Reading a nanobody interface on a UPF0342 protein

The target is UPF0342 protein SAMN05421852_102151 from Thermoactinomycetaceae: MQNPYDFAHSLARSIRRSDVYKELQEAQQEVENNPKFKEMLINFRKLQMEVQSLIMQGKEPTPEKKEHMEKLTMAVQGVPAIMKYLQAEERFGIFMNDIQKIILEPANDLFKKWETKAEK

The starting binder is a 119-residue nanobody: EVQLVESGGGVVQPGGSLRLSCAASGFDIEDYLTSWVRQAPGKGPEWVSSIGSSGGRTMYADSVKGRFTISRDNSKNTLYLQMNSLRPEDTALYYCAKDFSLPLLPLRSSQGTLVTVSS

In silico complex, binder last:
Amino acid sequence: MQNPYDFAHSLARSIRRSDVYKELQEAQQEVENNPKFKEMLINFRKLQMEVQSLIMQGKEPTPEKKEHMEKLTMAVQGVPAIMKYLQAEERFGIFMNDIQKIILEPANDLFKKWETKAEK
Amino acid sequence: EVQLVESGGGVVQPGGSLRLSCAASGFDIEDYLTSWVRQAPGKGPEWVSSIGSSGGRTMYADSVKGRFTISRDNSKNTLYLQMNSLRPEDTALYYCAKDFSLPLLPLRSSQGTLVTVSS
């Protein structure tokens, strides 16, 4: 019987062959082939991360930053290739999270009996 | 505080129409970009349409252009989605979202409203 490392390598190969991985790979290539779309996506991600960081700190973005984020969002929504990429990325994330939950079950089984329960 | 409540879903035949509503509370819908998102059984979230703040610019996914119309009524603080020429592939749970997070489509914080298109 193969050890866990062998199964992990087999899992990685299976992920590379999956439809969600191939869809993301194709969508990524389409964006990569168009420098304007790639630049728009990168700028969108940078601004999104800035806004999310502020919110996590309990701060609000300035009106100027909020307006800039809305304009960039509307621009991104008008580009099918970028929207296809963003949706493929989300689907792949869900897929990987599902796999991670399965992999983590044995560890969770061992340690949850020592886990401090939330206050009643 | 901030709540979004969807309604108007149901069962309809192909070619039929439905109008979805999203009642907002805790914020003024006019001041935010708001969106419709759908999730078909067994699939990931798919952006459908957005309407921008104040000026009300609208955007649509290619799959729904010409069939769906997003709108809002600021006096009722409500977002709408008029869905015409419905197809079986439009079957999904529909929900609305305040603001957005496009590589991370908004985590659903509401129940949404189910639309089923079948003969």
């Amino acid at each position: 019987m193969q050890n866990p490392y062998d199964f992990a390598h087999s899992l990685a190969r299976s992920i590379r062959r999956s439809d969600v991985y191939k869809e993301l790979q194709e969508a990524q290539q389409e964006v990569e082939n168009n420098p304007k779309f790639k630049e728009m996506l990168i700028n969108f991600r940078k601004l999104q991360m800035e806004v999310q960081s502020l919110i996590m700190q309990g701060k609000e973005p300035t009106p100027e930053k909020k307006e800039h984020m809305e304009k960039l969002t509307m621009a991104v929504q008008g580009v099918p290739a970028i929207m296809k990429y963003l949706q493929a990325e989300e689907r792949f994330g869900i897929f990987m999270n599902d796999i991670q939950k399965i992999i983590l079950e044995p560890a969770n089984d061992l340690f949850k009996k020592w886990e401090t329960k939330a206050e009643k | 505080e901030v709540q979004l409540v969807e309604s108007g879903g149901g069962v309809v035949q192909p070619g039929g129409s439905l109008r979805l509503s999203c009642a907002a509370s805790g914020f003024d819908i006019e001041d935010y970009l708001t969106s419709w998102v759908r999730q078909a059984p067994g699939k990931g979230p798919e952006w459908v349409s957005s309407i921008g703040s104040s000026g009300g610019r609208t955007m649509y996914a290619d799959s729904v252009k010409g069939r769906f119309t997003i709108s809002r009524d600021n006096s009722k603080n409500t977002l709408y989605l008029q869905m015409n020429s419905l197809r079986p592939e439009d079957t999904a749970l529909y929900y609305c979202a305040k603001d957005f997070s496009l590589p991370l489509l908004p985590l659903r914080s509401s129940q949404g409203t189910l639309v089923t298109v079948s003969s």

The site is a helical surface of the target, where hydrophobic F44, M74, M83 and L86 sit among polar T73, Q77 and Q87 and charged K66, E70 and E90. Numbering is sequential along each chain and follows no antibody scheme. All structures and binding outcomes here are computed, and none has been measured.

The nanobody starts with Y32 of its first binding loop, CDR1, against target K66, and L33 against target E70, T73 and M74. Around CDR2, binder S50 and S53 hydrogen bond to target Q77 and E70 respectively, while binder R57 and M59 cover target M74. The binder's framework W47 meets target Q77, M83 and Q87, and its CDR3 residues L102 and P103 reach target F44.

The first mutant combines F100G, P103F and L107I in CDR3, and its predicted affinity goes down sharply. No reliable bound arrangement emerges. Binder F100 only grazes the target beforehand, but trading it for glycine while removing the proline that rests on target F44 and L86 may leave the loop too loose. The starting design remains the running best.

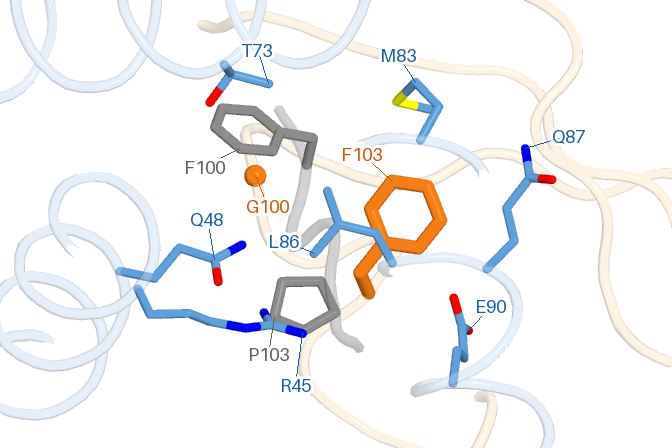
P103F and F100G near target T73, M83, L86 and E90, with old side chains gray, new ones orange and target residues blue. Throughout, dashed lines are the polar contacts of just the one model drawn; the text goes by what most predictions agree on, which may be fewer bonds.

With Y32E, S50Y and L104R, the binder is predicted to underperform the running best by a wide margin. It cannot be placed with confidence. Glutamate removes the ring lying against target K66, and tyrosine may be too large where binder S50 bonds to target Q77, though any of the three replacements could be responsible.

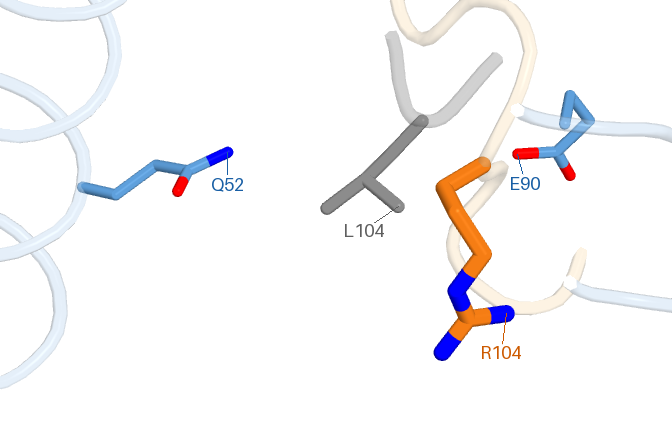
L104R near target Q52 and E90, with the mutant laid onto the earlier design's pose.

Try I29V, and modelled binding holds about steady. Neither side chain at this CDR1 position keeps contact with the target, so trimming a methyl group plausibly changes little. The replacement is not kept.

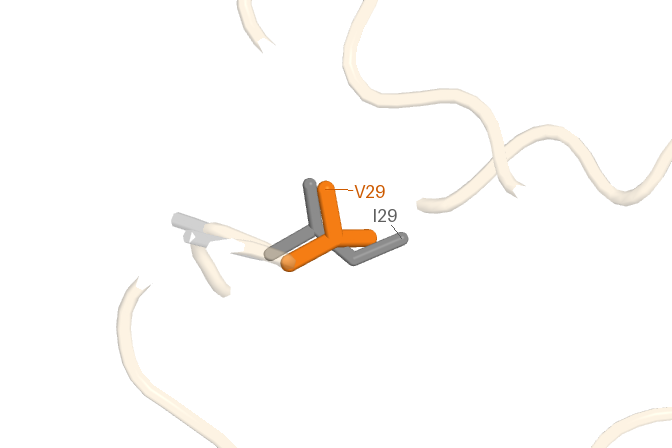
I29V, with no target residue close enough to draw.

Predicted affinity for the R57K, S101F and P103F mutant stays about the same. The new binder F101 lies against target V51, Q52 and I55, and binder F103 against target M83, L86, Q87 and E90. Meanwhile position 103 leaves target F44, and lysine 57 only brushes target M74. Gains and losses may cancel, and the running best is unchanged.

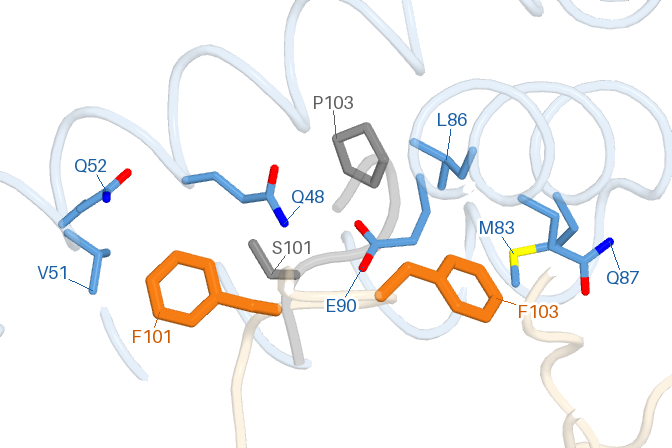
P103F and S101F near target V51, Q52, M83 and L86, with the old binder laid onto the new pose.

Given G52S, S53R and L105S, the binder is predicted to outperform the running best. In CDR2, serine 52 settles against target M74, which glycine hardly reached. Arginine 53 keeps the backbone hydrogen bond to target E70, adds a salt bridge to it and lies along target K66 and E67. In CDR3, serine 105 hydrogen bonds to target E90. Better partners for these acidic residues are a reasonable explanation, although no single replacement can take the credit. All three carry forward.

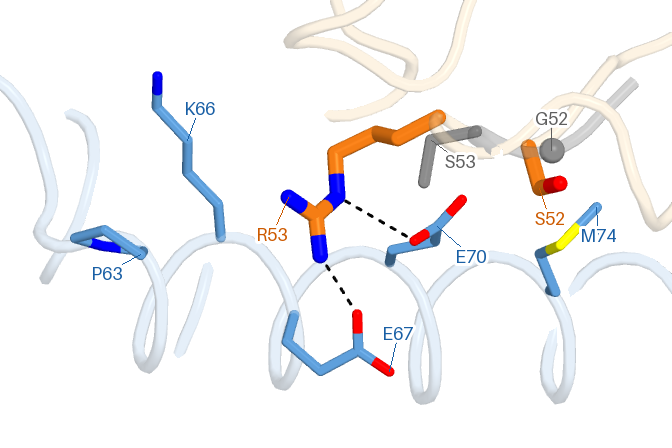
S53R and G52S beside target K66, E67, E70 and M74.

Try R57T, F100W and L104D, and modelled binding drops. Threonine 57 still touches target M74, and tryptophan 100 reaches target M83. However, binder L104 rests on target Q87 and E90 in the running best, whereas aspartate moves to target Q52, and binder S105 loses its bonds to target E90. Repulsion between the two carboxylates may rearrange the loop. The mutant is set aside.

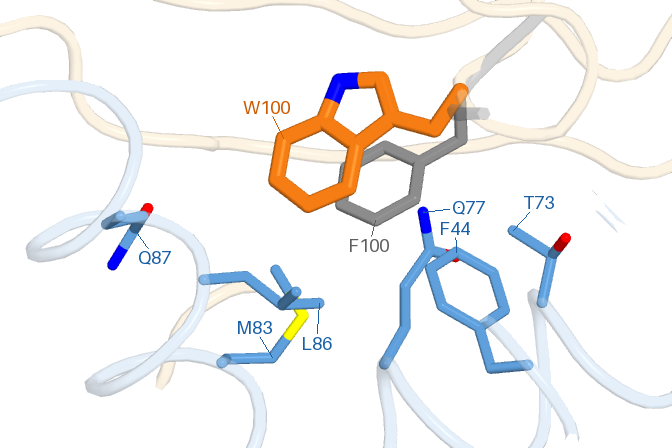
F100W among target F44, T73, Q77, M83 and L86.

Predicted affinity for L33I alone falls steeply. Leucine fits against target E70, T73 and M74, while the isoleucine mutant has no dependable pose. The two are isomers, so this suggests a demand for shape as well as hydrophobicity: branching next to the backbone may spoil the fit. Leucine stays.

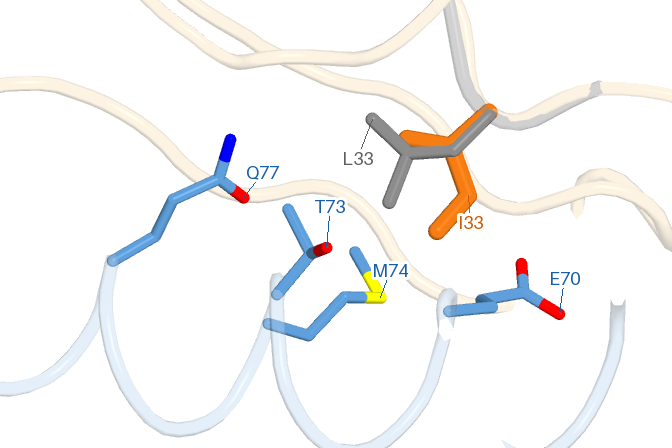
L33I near target E70, T73, M74 and Q77, with the mutant laid onto the earlier design's pose.

With S52Y and L104R, the binder is expected to fall far short of the running best. No convincing complex forms. Tyrosine may crowd the spot where serine meets target M74. Arginine might seem suited to target E90, but it also replaces a leucine already nestled against that residue and target Q87. Neither is kept.

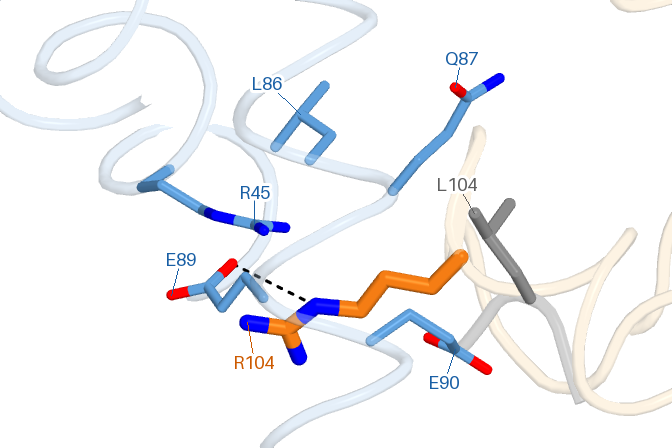
L104R near target R45, Q87, E89 and E90.

Try S52M with S105T, and computed binding drops heavily. Again the binder finds no trustworthy placement. Threonine retains the hydroxyl that serine offers target E90, so the long methionine beside target M74 is the likelier cause, though the pair cannot be separated. Both are discarded.

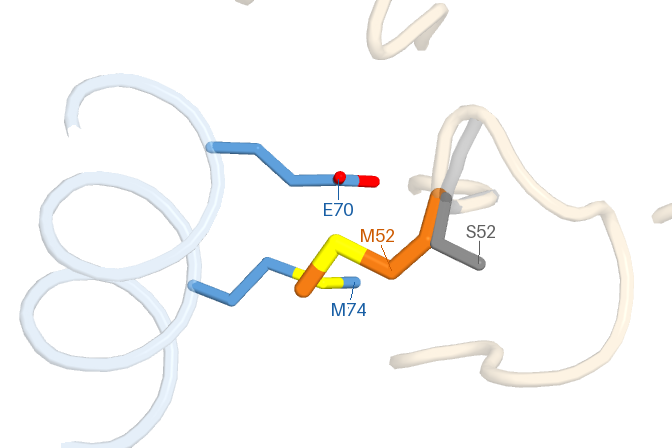
S52M beside target E70 and M74, with the mutant laid onto the earlier design's pose.

Predicted affinity for S52K goes down. The binder adopts a different pose, in which the lysine leaves target M74, touches target M56 and forms a salt bridge with target E119. This single replacement supports the inference that the original pose has little room at position 52, and serine is retained.

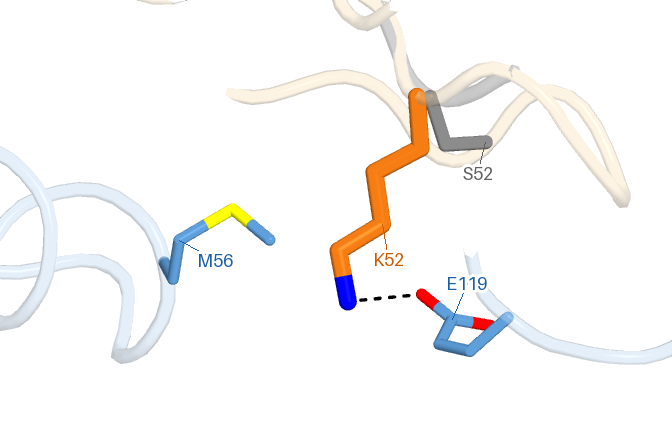
S52K near target M56 and E119, with the old binder laid onto the new pose.

Carrying R53S, S101F and L107P, the binder is predicted to perform much like the running best. Phenylalanine 101 spreads over target F44, Q48, V51, M69 and T73, but the salt bridge to target E70 disappears, as does a hydrogen bond from binder Y32 to target E60. The added burial may merely offset the losses. Nothing carries forward.

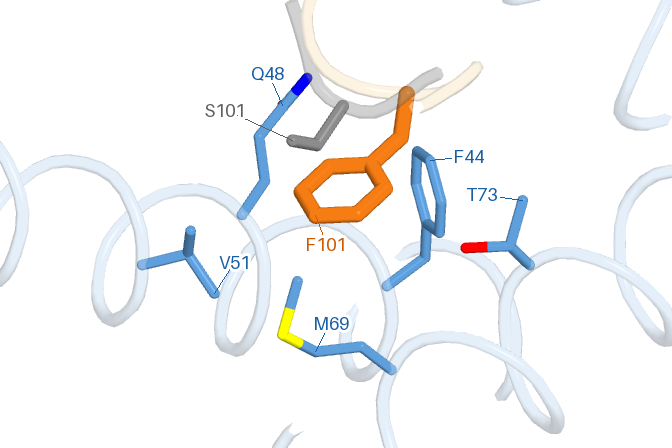
S101F among target F44, Q48, V51, M69 and T73.

Try P103S, and modelled binding rises. The contacts do not explain this: proline by now only skims target E90, serine has no lasting partner, and binder S105 loses its hydrogen bonds to target E90. Releasing proline's backbone constraint may let CDR3 sit more comfortably. This mutant becomes the running best.

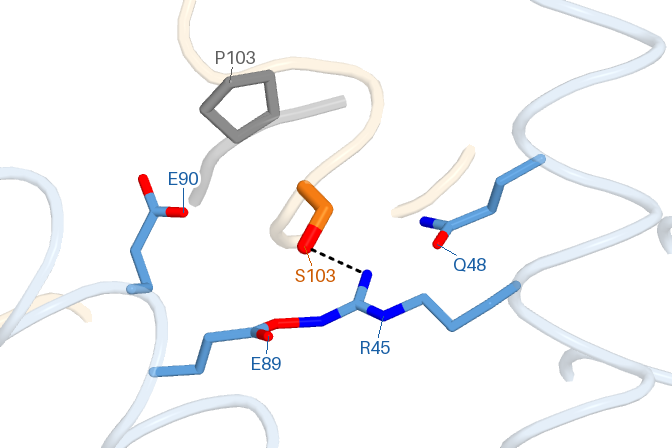
P103S near target R45, Q48, E89 and E90.

Predicted affinity for the I29L, S52G and R53S mutant goes down. Binder position 29 stays out of contact, and position 52 touches the target only lightly with either residue. The clearest loss is at position 53, which gives up its salt bridge to target E70 and its contact with target K66. The running best stands.

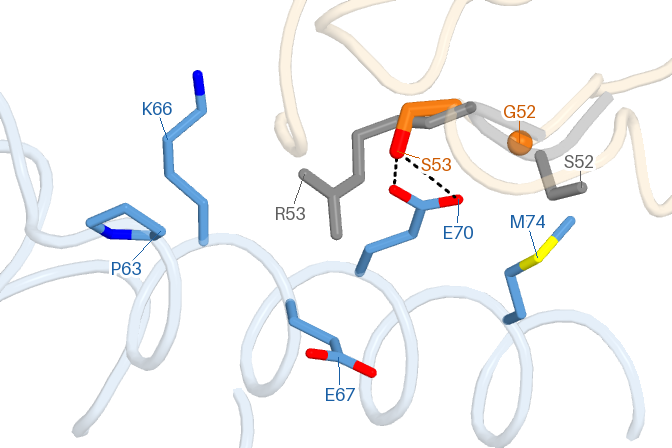
R53S and S52G beside target K66, E67, E70 and M74.

With R53S alone, the binder is predicted to underperform the running best. Serine still hydrogen bonds to target E70, but lacks the charge for a salt bridge and the length to lie along target K66. That loss could also account for the previous result. Arginine is kept in this background.

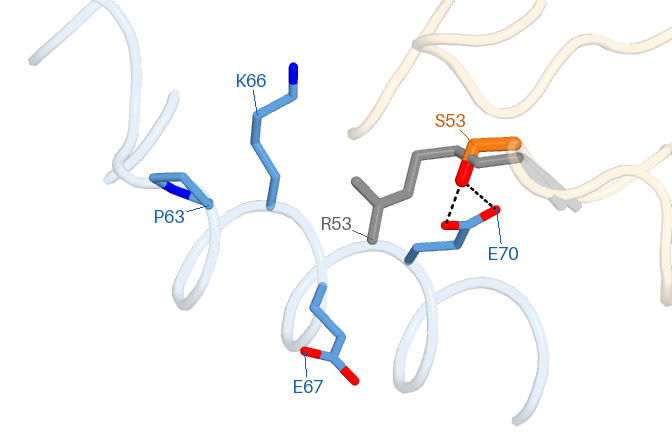
R53S near target P63, K66, E67 and E70.

Try R53S together with L107G, and computed binding rises. Position 53 loses the same contacts as before, and neither residue at 107 holds on to the target. Elsewhere in CDR3, though, binder F100 now presses on target M83 and L86, and binder L102 on target E90. Since R53S alone is unfavorable, the gain points to L107G, perhaps because glycine lets the loop turn its hydrophobic residues toward the helix. Both replacements enter the running best.

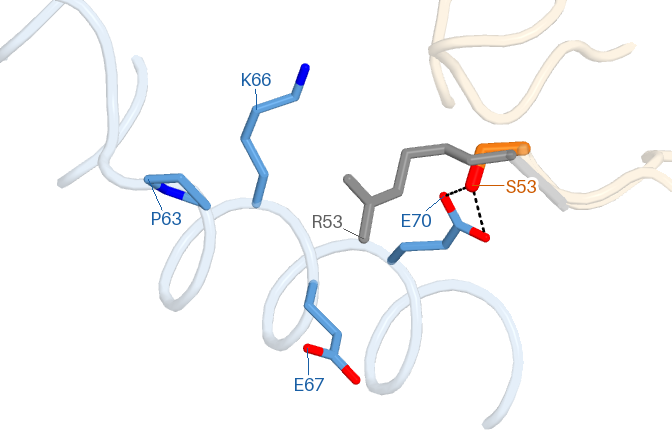
R53S, from the mutant that also carries L107G, near target K66, E67 and E70.

Predicted affinity for the L33P, S35H and S103K mutant plunges. No credible pose remains. Proline removes the leucine lying on target E70, T73 and M74, a position already sensitive to isoleucine, and histidine 35 may crowd target Q77. Their effects cannot be separated from the lysine's, and none is adopted.

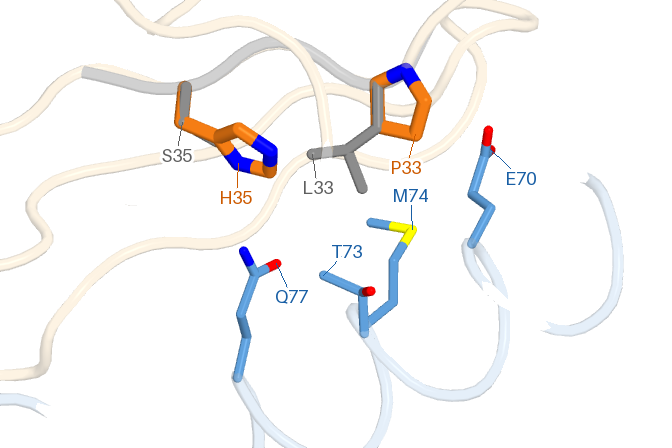
L33P and S35H near target E70, T73, M74 and Q77, with the mutant laid onto the earlier design's pose.

The best design overall carries G52S, P103S, L105S and L107G, with position 53 back at its original serine. Its interface is confidently modelled, and its predicted binding is far better than that of the start.

Its sequence is: EVQLVESGGGVVQPGGSLRLSCAASGFDIEDYLTSWVRQAPGKGPEWVSSISSSGGRTMYADSVKGRFTISRDNSKNTLYLQMNSLRPEDTALYYCAKDFSLSLSPGRSSQGTLVTVSS

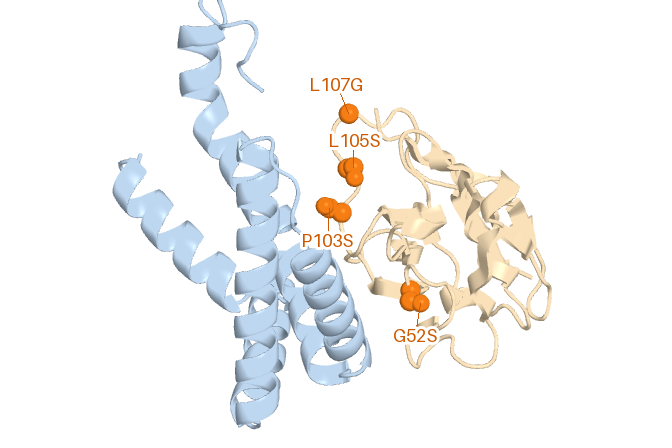
The whole final complex, with the target pale blue, the binder pale orange and side chains that differ from the start as orange spheres.

For this target, the predictions favor a binder that surrounds target M74 with well-fitted side chains: leucine at 33, a small residue such as serine at 52, and the long chains of R57 and M59. Small hydroxyl residues at binder 50 and 53 serve target Q77 and E70. Arginine at 53 beats serine in the one direct comparison, but is untested alongside glycine 107. Binder Y32 covers target K66, and the binder framework contributes too, with W47 on target Q77, M83 and Q87.

In CDR3, the predictions favor hydrophobic F100 and L102 over the target surface running from F44 and M83 to L86 and E90, supported by small residues at binder 103 and 107 that probably act through loop shape. They disfavor isoleucine at binder 33 and long or bulky residues at 52. Mutants with a charge at 104 also fare poorly, although always alongside other replacements. Phenylalanine at 101 adds contact without a net predicted gain in either combination tried, so a larger footprint is not enough on this surface.